Design review: a minibinder for the 2-iminobutanoate/2-iminopropanoate deaminase

Target, a bacterial 2-iminobutanoate/2-iminopropanoate deaminase: MVRKVYNAEGVAASGPYSHAVDAGEFVYFSGQTAMNTIDGPDLTGNIAAQTEQCFNNLFKVMAEADVTSEDVVKVNVYLTTMKNFDAMNEVYKTLFQAPYPARTCVAVLELPLGAEVEIEIVAKK
Starting minibinder, 83 residues: GYVGISERLRKKAKVQRLLLSDDDDDLDDAARAARKRFINLTMIALGEADTLDAVRETIDKAAEKLRDNGRPEVADELLRFRQ

In silico complex, binder last:
């Protein structure tokens, strides 16, 4: 039993996960933080920049999986405080247009690598 | 606190919306995949462009590829986003 997976250059592969797994009709993506970017700048405190970088990392994986933002059906956004919602959302809304994917946005206690934003998607092929 | 969207982000949003609006329902699977890859590579390049000149260069290259693939009207509209 061998998983069909996608991995992108320029995004760290630092643990026991793939950047995306092809499950037939749907592709499941690992969450991305700006800190997953290889050789990226320190964006601590800059929520808009972290959000943009999350999506830039996701575009790299989406290119390997042959899906675009139009194919995204679910987005999970993880923040470290809901006070960051507006800064995240102003970037988020530049990347999708109606009809929008389903979305969950929550604040969690911590994110990996000191990140303040993490974004994961599910796309339909 | 939240701050407004930079000029680069606004151009990226317009570019993605235009490229996605050029529907691929009539393309075969290989052509559809190539179009999706082209869109993603363009968005990656725009995300890595640190200056407005680099954004404009990315737009110019994307327009050239659109012309080469028989989409000159989309290329012309894309070039309007250089401003």
């Amino acid at each position: 039993m061998v998983r069909k997976v996608y991995n992108a250059e320029g995004v760290a592969a630092s643990g026991p996960y793939s950047h995306a797994v092809d499950a037939g009709e749907f592709v499941y993506f690992s969450g991305q933080t700006a800190m997953n970017t290889i050789d990226g700048p320190d964006l601590t405190g800059n929520i808009a920049a972290q959000t943009e970088q999350c999506f830039n990392n996701l575009f790299k994986v989406m290119a390997e999986a042959d899906v675009t933002s139009e194919d995204v059906v679910k987005v999970n956004v993880y923040l470290t405080t809901m006070k960051n919602f507006d800064a995240m959302n102003e970037v988020y809304k530049t990347l999708f247009q109606a009809p929008y994917p389903a979305r969950t946005c929550v604040a969690v206690l911590e994110l990996p690598l000191g990140a303040e934003v993490e974004i994961e998607i599910v796309a339909k092929k | 606190g939240y701050v407004g969207i930079s000029e680069r982000l606004r151009k990226k949003a317009k570019v993605q919306r235009l490229l996605l609006s050029d529907d691929d329902d009539d393309l075969d699977d290989a052509a559809r995949a190539a179009r999706k890859r082209f869109i993603n590579l363009t968005m990656i390049a725009l995300g890595e462009a640190d200056t407005l000149d680099a954004v404009r260069e990315t737009i110019d290259k994307a327009a050239e590829k659109l012309r080469d693939n028989g989409r000159p009207e989309v290329a012309d509209e894309l070039l309007r986003f250089r401003q």

Every structure and every outcome below is a computed prediction, not a laboratory measurement.

1. The first variant, A13Y/G47S, has lower predicted affinity than the starting design, which stays the running best. Binder residue Ala13, on helix 1, rests against target Thr94, and Tyr13 does the same. Gly47, on helix 2, only grazes target Glu52 and Asn56, whereas Ser47 makes a proper contact with Asn56. Nothing in these contacts accounts for the drop.

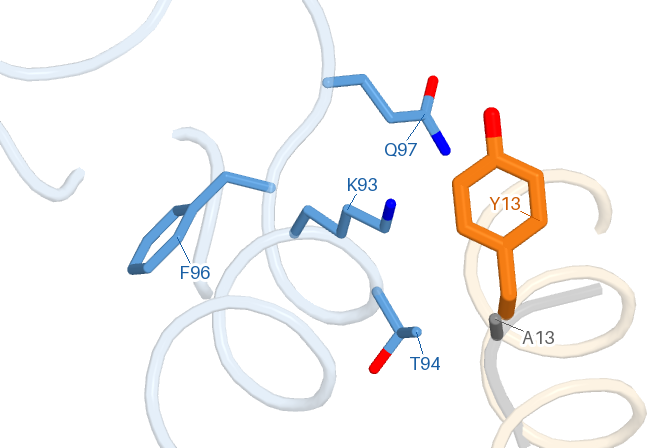
Binder mutation A13Y near target Lys93, Thr94, Phe96 and Gln97, with the old side chain in gray, the new one in orange and the target's residues in blue. Here and below, any dashes link polar atoms that lie close in one sampled model; a bond that most other predictions lack is treated as absent in the text.

2. L9M/I39V/I44L is predicted to diminish binding strongly, so none of it is carried forward. On helix 1, Leu9 touches target Glu52 and Val91; Met9 keeps Val91 and trades Glu52 for Thr94. On helix 2, Val39 still reaches target Thr68, but Leu44 holds only Lys60 where Ile44 also covered Phe59. Binder Asn40 loses Met62, while Arg17 gains a hydrogen bond to Gln97. The lost nonpolar contact with Phe59 may contribute, though three mutations share the result.

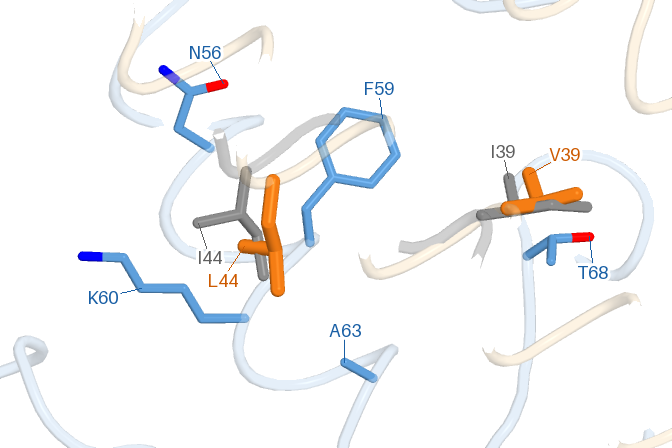
Binder mutations I44L and I39V beside target Asn56, Phe59, Lys60, Ala63 and Thr68.

3. L9W/K12F leaves predicted affinity about where it was, and the running best is kept. Trp9 spreads over target Glu52, Phe55, Val91 and Leu95 and hydrogen-bonds to Thr94. Lys12 had a salt bridge to Glu52 and a hydrogen bond to Asn56; Phe12 instead meets Phe59 and Leu95. Elsewhere binder Arg8 loses its salt bridge to Glu52, and Ala33 and Lys36 lose contact with Asp66. A plausible reading is that the added aromatic contact roughly offsets the lost charge pairing.

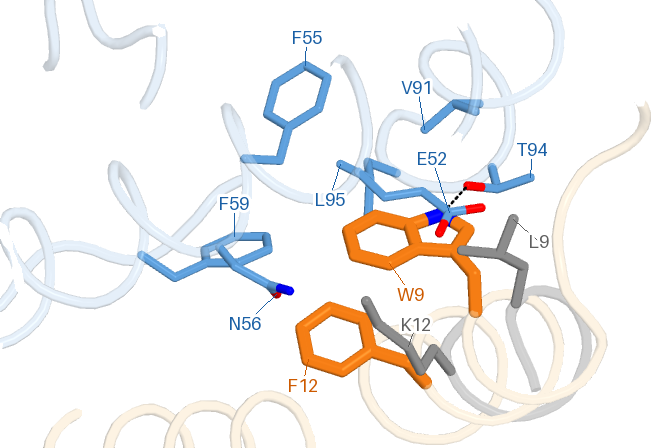
Binder mutations L9W and K12F among target Glu52, Phe55, Asn56, Phe59, Val91, Thr94 and Leu95.

4. For Y2N/R17L, predicted affinity is far lower, and neither mutation is kept. In the running best, Tyr2, in the loop before helix 1, lies against target Asp86 and Glu90, while Arg17 on helix 1 makes only marginal contact with Lys93, Thr94, Phe96 and Gln97. The variant's placement on the target is too uncertain to read new contacts. Asn2 lacks the aromatic ring of Tyr2, which may matter, but the two mutations cannot be separated.

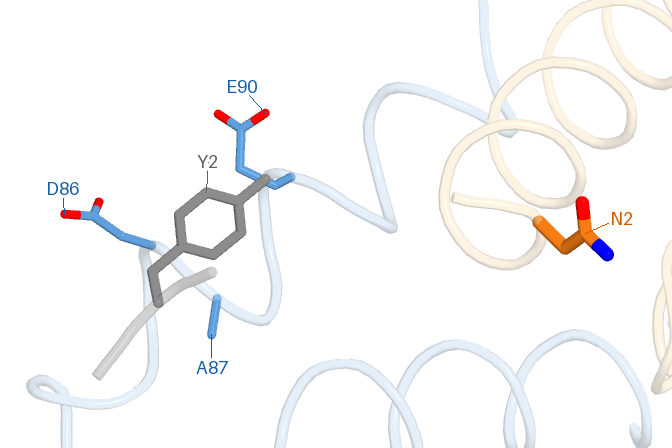
Binder mutation Y2N, with the variant laid onto the earlier design's pose, near target Asp86, Ala87 and Glu90.

5. The variant Y2F/A13R/R37E is also predicted to bind far more weakly than the running best, which does not change. Phe2 no longer holds a steady place on the target, and Arg13 stays on Thr94 just as Ala13 did. On helix 2, Arg37 hydrogen-bonds to the backbone of target Ala63; Glu37 has no lasting contact. Binder Lys12 also loses Asn56, and Asn40 loses Met62. Reversing the charge at position 37, close to the target's acidic Glu64, is probably unfavorable, but it is one change of three.

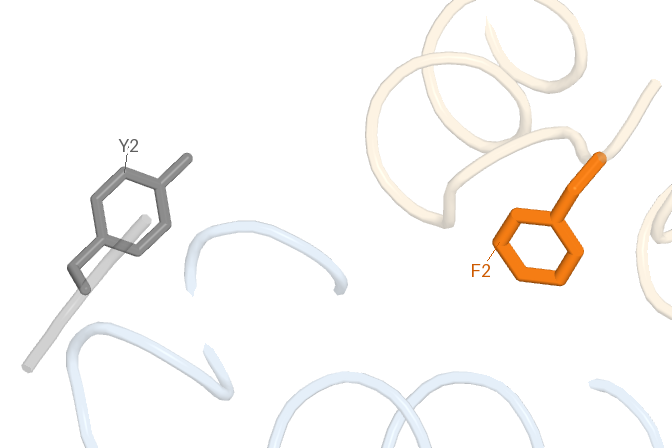
Binder mutation Y2F, with the old binder laid onto the new pose and no target residue close enough to be drawn.

6. Y2N/I39H/N40S is predicted to diminish binding by a wide margin and is set aside. Asn2 only brushes target Glu90. His39 gives up the contact Ile39 had with Thr68. Asn40 touches Met62 and Ala63 and hydrogen-bonds to the backbone of Val67, but Ser40 keeps only Ala63 here. Binder Lys36 gains a hydrogen bond to the backbone of Asp66 and contact with Val67, and Gln16 gains Leu95, yet Lys12 loses Asn56 and Ala33 loses Asp66. Replacing nonpolar Ile39 with a polar ring may be part of the cost.

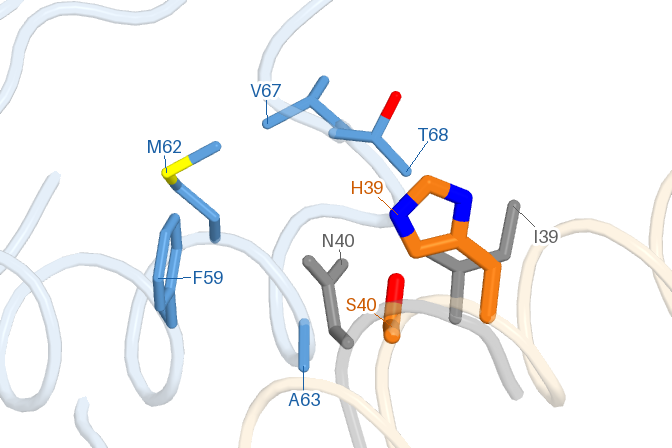
Binder mutations N40S and I39H near target Phe59, Met62, Ala63, Val67 and Thr68.

7. With Q16F/L20M/I44S, predicted affinity falls a long way, and the starting design remains the running best. Gln16, on helix 1, hydrogen-bonds to target Ser69 and to the backbone of Leu95; Phe16 merely skims that area. Met20 stays on Glu70 as Leu20 did. Ser44 keeps Lys60 and hydrogen-bonds to the backbone of Asn56, but loses Phe59. Phenylalanine's side chain cannot hydrogen-bond as glutamine's does, a likely though unisolated part of the loss.

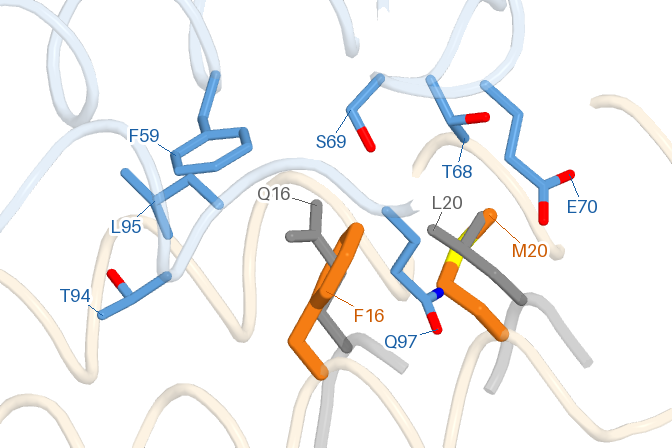
Binder mutations Q16F and L20M near target Phe59, Thr68, Ser69, Glu70, Thr94, Leu95 and Gln97.

8. R17P/A33R/I44A is predicted to boost binding greatly, and all three mutations carry forward into a new running best. Pro17 sits on target Gln97, where Arg17 made only marginal contacts. Arg33, on helix 2, still lies against Asp66, now with a positive charge beside an acidic residue, which plausibly helps. Ala44 keeps Lys60 but not Phe59, while binder Gln16 and Asn40 gain Phe59 and Leu41 gains Ala63. Some contacts go too: Leu9 with Glu52, Lys12 with Asn56, and Ile39 with Thr68. The three mutations were not tested apart.

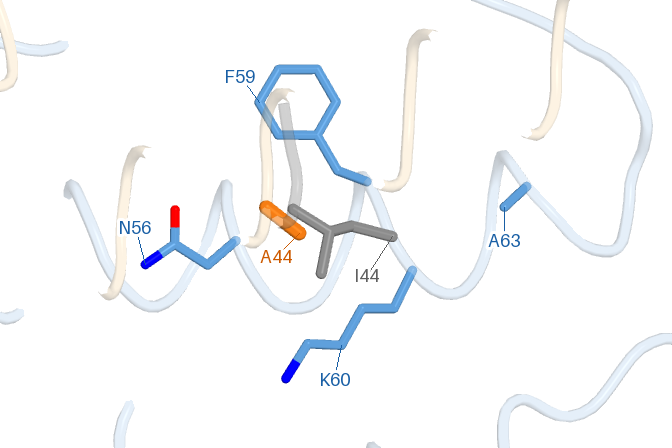
Binder mutation I44A near target Asn56, Phe59, Lys60 and Ala63.

9. Against this new running best, L20N/N40S makes almost no difference to predicted affinity and is not adopted. Asn20 keeps target Glu70 but drops Thr68. Ser40 gives up Phe59 while retaining Met62, Ala63 and the hydrogen bond to the backbone of Val67. Binder Arg33 now forms a salt bridge with Asp66, Arg37 hydrogen-bonds to the backbone of Ala63, and Lys12 reaches Leu95; Gln16 loses Phe59 and Ala44 loses Lys60. These gains and losses may simply balance.

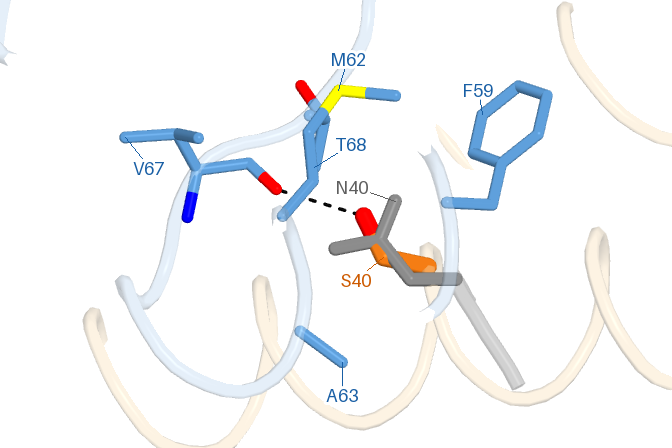
Binder mutation N40S near target Phe59, Met62, Ala63, Val67 and Thr68.

10. Predicted affinity is much lower for R8Y/A13N/A44W, so the running best stands. Its Arg8 makes a salt bridge with target Glu52, Ala13 lightly touches Thr94, and Ala44 rests on Lys60. The model does not place the variant reliably, so its new contacts are unknown. Tyrosine cannot supply arginine's positive charge opposite Glu52, one likely reason, though the bulk of Trp44 is tested at the same time.

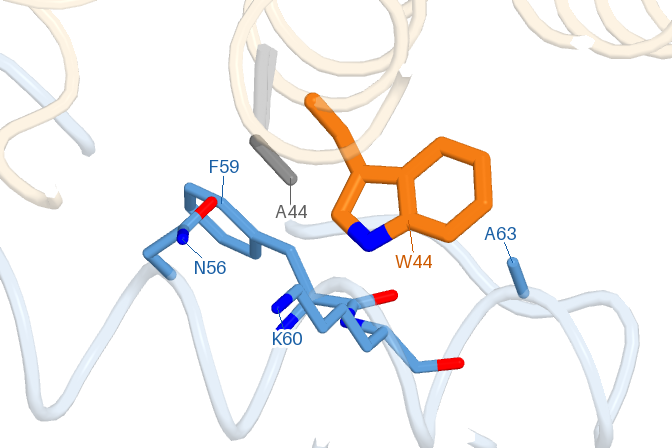
Binder mutation A44W near target Asn56, Phe59, Lys60 and Ala63.

11. K36Q/G47M is predicted to weaken binding severely, and both positions stay as they were. Lys36, on helix 2, contacts target Asp66, Val67 and Thr68 and forms a salt bridge with Asp71. Gly47 hydrogen-bonds to Asn56 through its own backbone. No dependable pose emerges for the variant. Neutral Gln36 cannot pair with Asp71 by charge, which may explain part of the loss; the share due to Met47 is unknown.

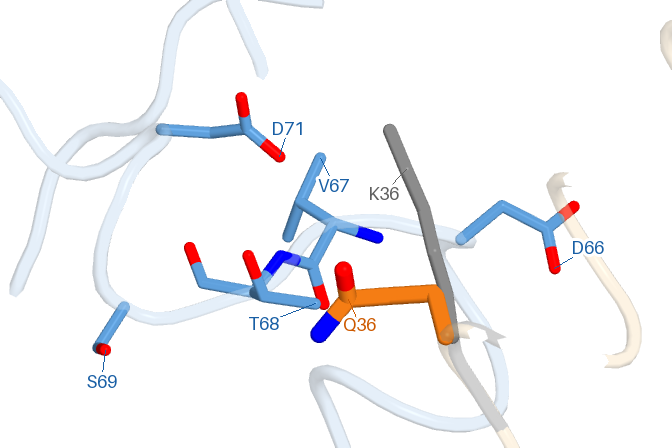
Binder mutation K36Q, with the variant laid onto the earlier design's pose, near target Asp66, Val67, Thr68, Ser69 and Asp71.

12. The variant L9H/P17Y/R33Y has far lower predicted affinity and is not carried forward. Locally it looks well connected: His9 touches target Glu52, Val91 and Leu95 and hydrogen-bonds to Thr94, Tyr17 stays on Gln97, and Tyr33 hydrogen-bonds to Asp66. Binder Glu48 also gains contact with Lys60. However, Ile5 loses Ala48 and Glu52, and Arg37 loses its salt bridge to Glu64. Losing the positive charge at position 33 may also count, but the contacts do not settle the cause.

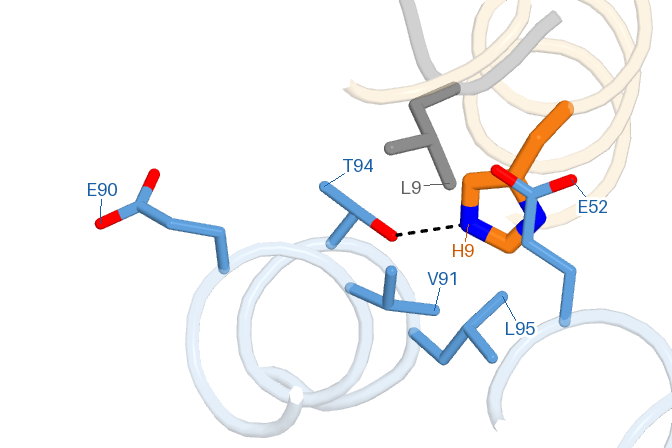
Binder mutation L9H near target Glu52, Glu90, Val91, Thr94 and Leu95.

13. Q16N/R33V is predicted to diminish binding sharply, leaving the running best in place. Gln16 touches target Phe59 and hydrogen-bonds to Ser69 and to the backbone of Leu95, while Arg33 lies on Asp66. The variant's pose is too unsure to show what replaces them. Asparagine is shorter than glutamine and may not span the same partners, but Val33 removes a charge in the same step.

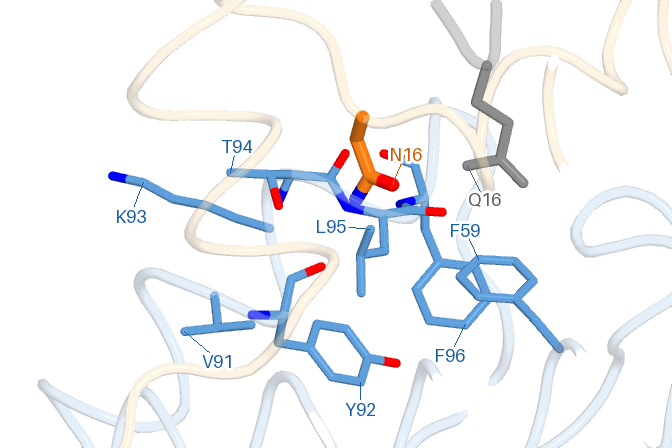
Binder mutation Q16N, with the variant laid onto the earlier design's pose, near target Phe59, Val91, Tyr92, Lys93, Thr94, Leu95 and Phe96.

14. I5S/Q16E has lower predicted affinity, and neither mutation is retained. Ile5, near the start of helix 1, covers target Ala48 and Glu52; Ser5 has no steady contact. Glu16 keeps Phe59 and the hydrogen bond to Ser69 but loses the one to the backbone of Leu95. Binder Lys12 gains a hydrogen bond to Asn56. Swapping a nonpolar side chain for a small polar one beside Ala48 probably hurts, alongside the change at 16.

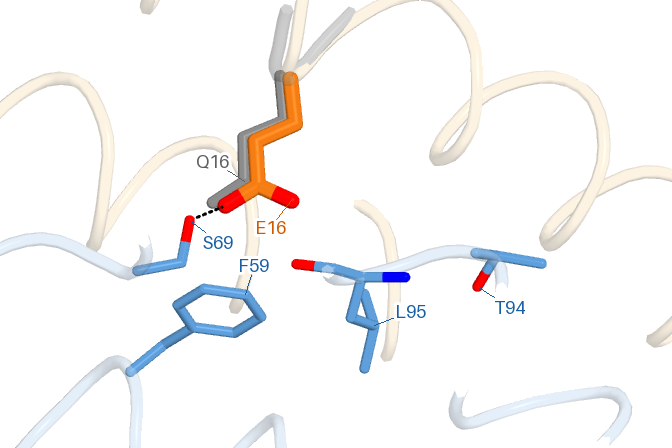
Binder mutation Q16E near target Phe59, Ser69, Thr94 and Leu95.

15. K12R/N40S is predicted to boost binding, and both mutations enter the running best. Arg12 keeps the salt bridge to target Glu52 and adds a hydrogen bond to Asn56 and contact with Leu95. Ser40 loses Phe59 but holds Met62, Ala63 and the backbone of Val67. Binder Arg33 gains a salt bridge to Asp66, Arg37 a hydrogen bond to the backbone of Ala63, and Ile39 contact with Thr68, while Gln16 loses Phe59 and Ala44 loses Lys60. Since N40S with L20N changed little, Arg12 may matter more, though it was never tested alone.

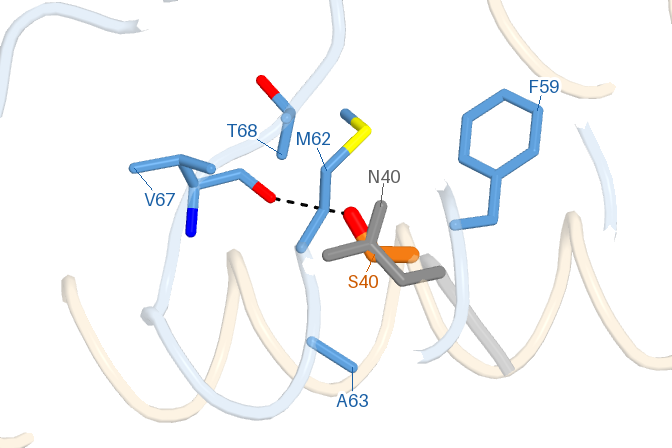
Binder mutation N40S in the K12R/N40S variant, near target Phe59, Met62, Ala63, Val67 and Thr68.

16. I5S/P17R/S40N has far lower predicted affinity than the updated running best, which is unchanged. Ser5 again loses target Ala48 and Glu52. Arg17 stays on Gln97, and Asn40 makes the same contacts as Ser40. Binder Arg12 loses Leu95 though it gains contact with Glu52, Gln16 loses its hydrogen bond to the backbone of Leu95, and Ala44 exchanges Phe59 for Lys60. The missing nonpolar contact at position 5 is a plausible contributor, not an isolated cause.

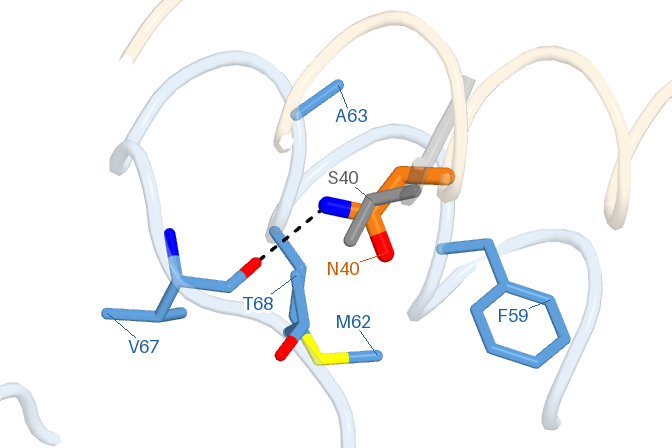
Binder mutation S40N near target Phe59, Met62, Ala63, Val67 and Thr68.

17. R8N/R33D is predicted to diminish binding greatly, and neither mutation is accepted. Asn8 barely meets target Glu52, where Arg8 had a salt bridge. Asp33 remains beside Asp66, replacing a salt bridge with two like charges. Binder Ile5 also loses Ala48. Repulsion at position 33 is a likely factor, together with the charge lost at position 8.

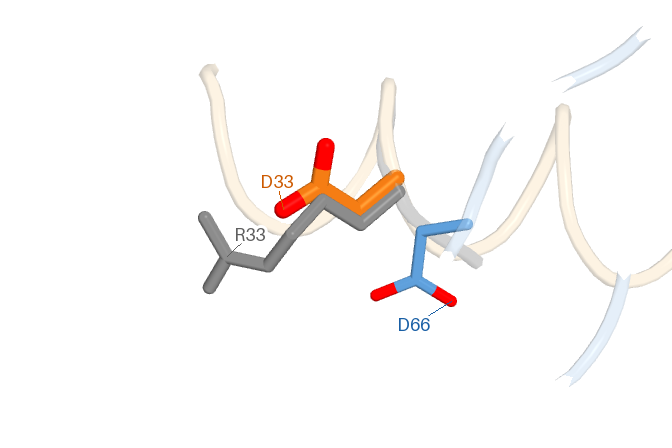
Binder mutation R33D beside target Asp66.

The best design overall is the running best from variant 15, which carries K12R, R17P, A33R, N40S and I44A relative to the start, and its predicted affinity is far higher.
Final design: GYVGISERLRKRAKVQPLLLSDDDDDLDDAARRARKRFISLTMAALGEADTLDAVRETIDKAAEKLRDNGRPEVADELLRFRQ

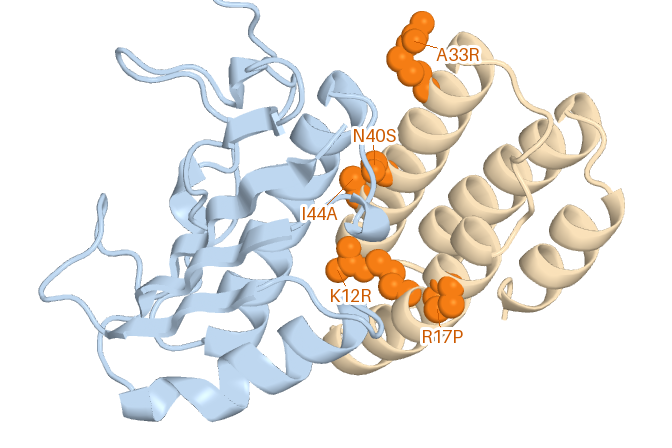
The whole final complex, with the target in pale blue, the binder in pale orange and the side chains that differ from the start as orange spheres.

What this target wants from a binder, as far as the predictions show, is positive charge facing its acidic residues. On helix 1, Arg8 and Arg12 pair with Glu52; on helix 2, Arg33 pairs with Asp66, Lys36 with Asp71 and Arg37 with Glu64. Every variant that removes the charge at 8, 33, 36 or 37 has much lower predicted affinity, always alongside other mutations. Position 12 is less strict, since Phe12 with Trp9 came out even.

Between the charges, the predictions favor a nonpolar side chain at position 5, against Ala48, and glutamine at 16, which hydrogen-bonds to Ser69 and the backbone of Leu95; Phe, Asn and Glu there all appear in weaker variants. Position 44 favors small alanine near Phe59 and Lys60, with Leu, Ser and Trp all in weaker variants, and position 17 favors proline on Gln97. Position 40 accepts Ser or Asn, both able to reach the backbone of Val67. Gly47 is best left alone.

Above all, avoid acidic side chains at 33 and 37, and avoid judging by contact alone: several variants gain contacts and are still predicted to bind worse. Because nearly every lesson comes from combined mutations, testing them singly is the natural next step.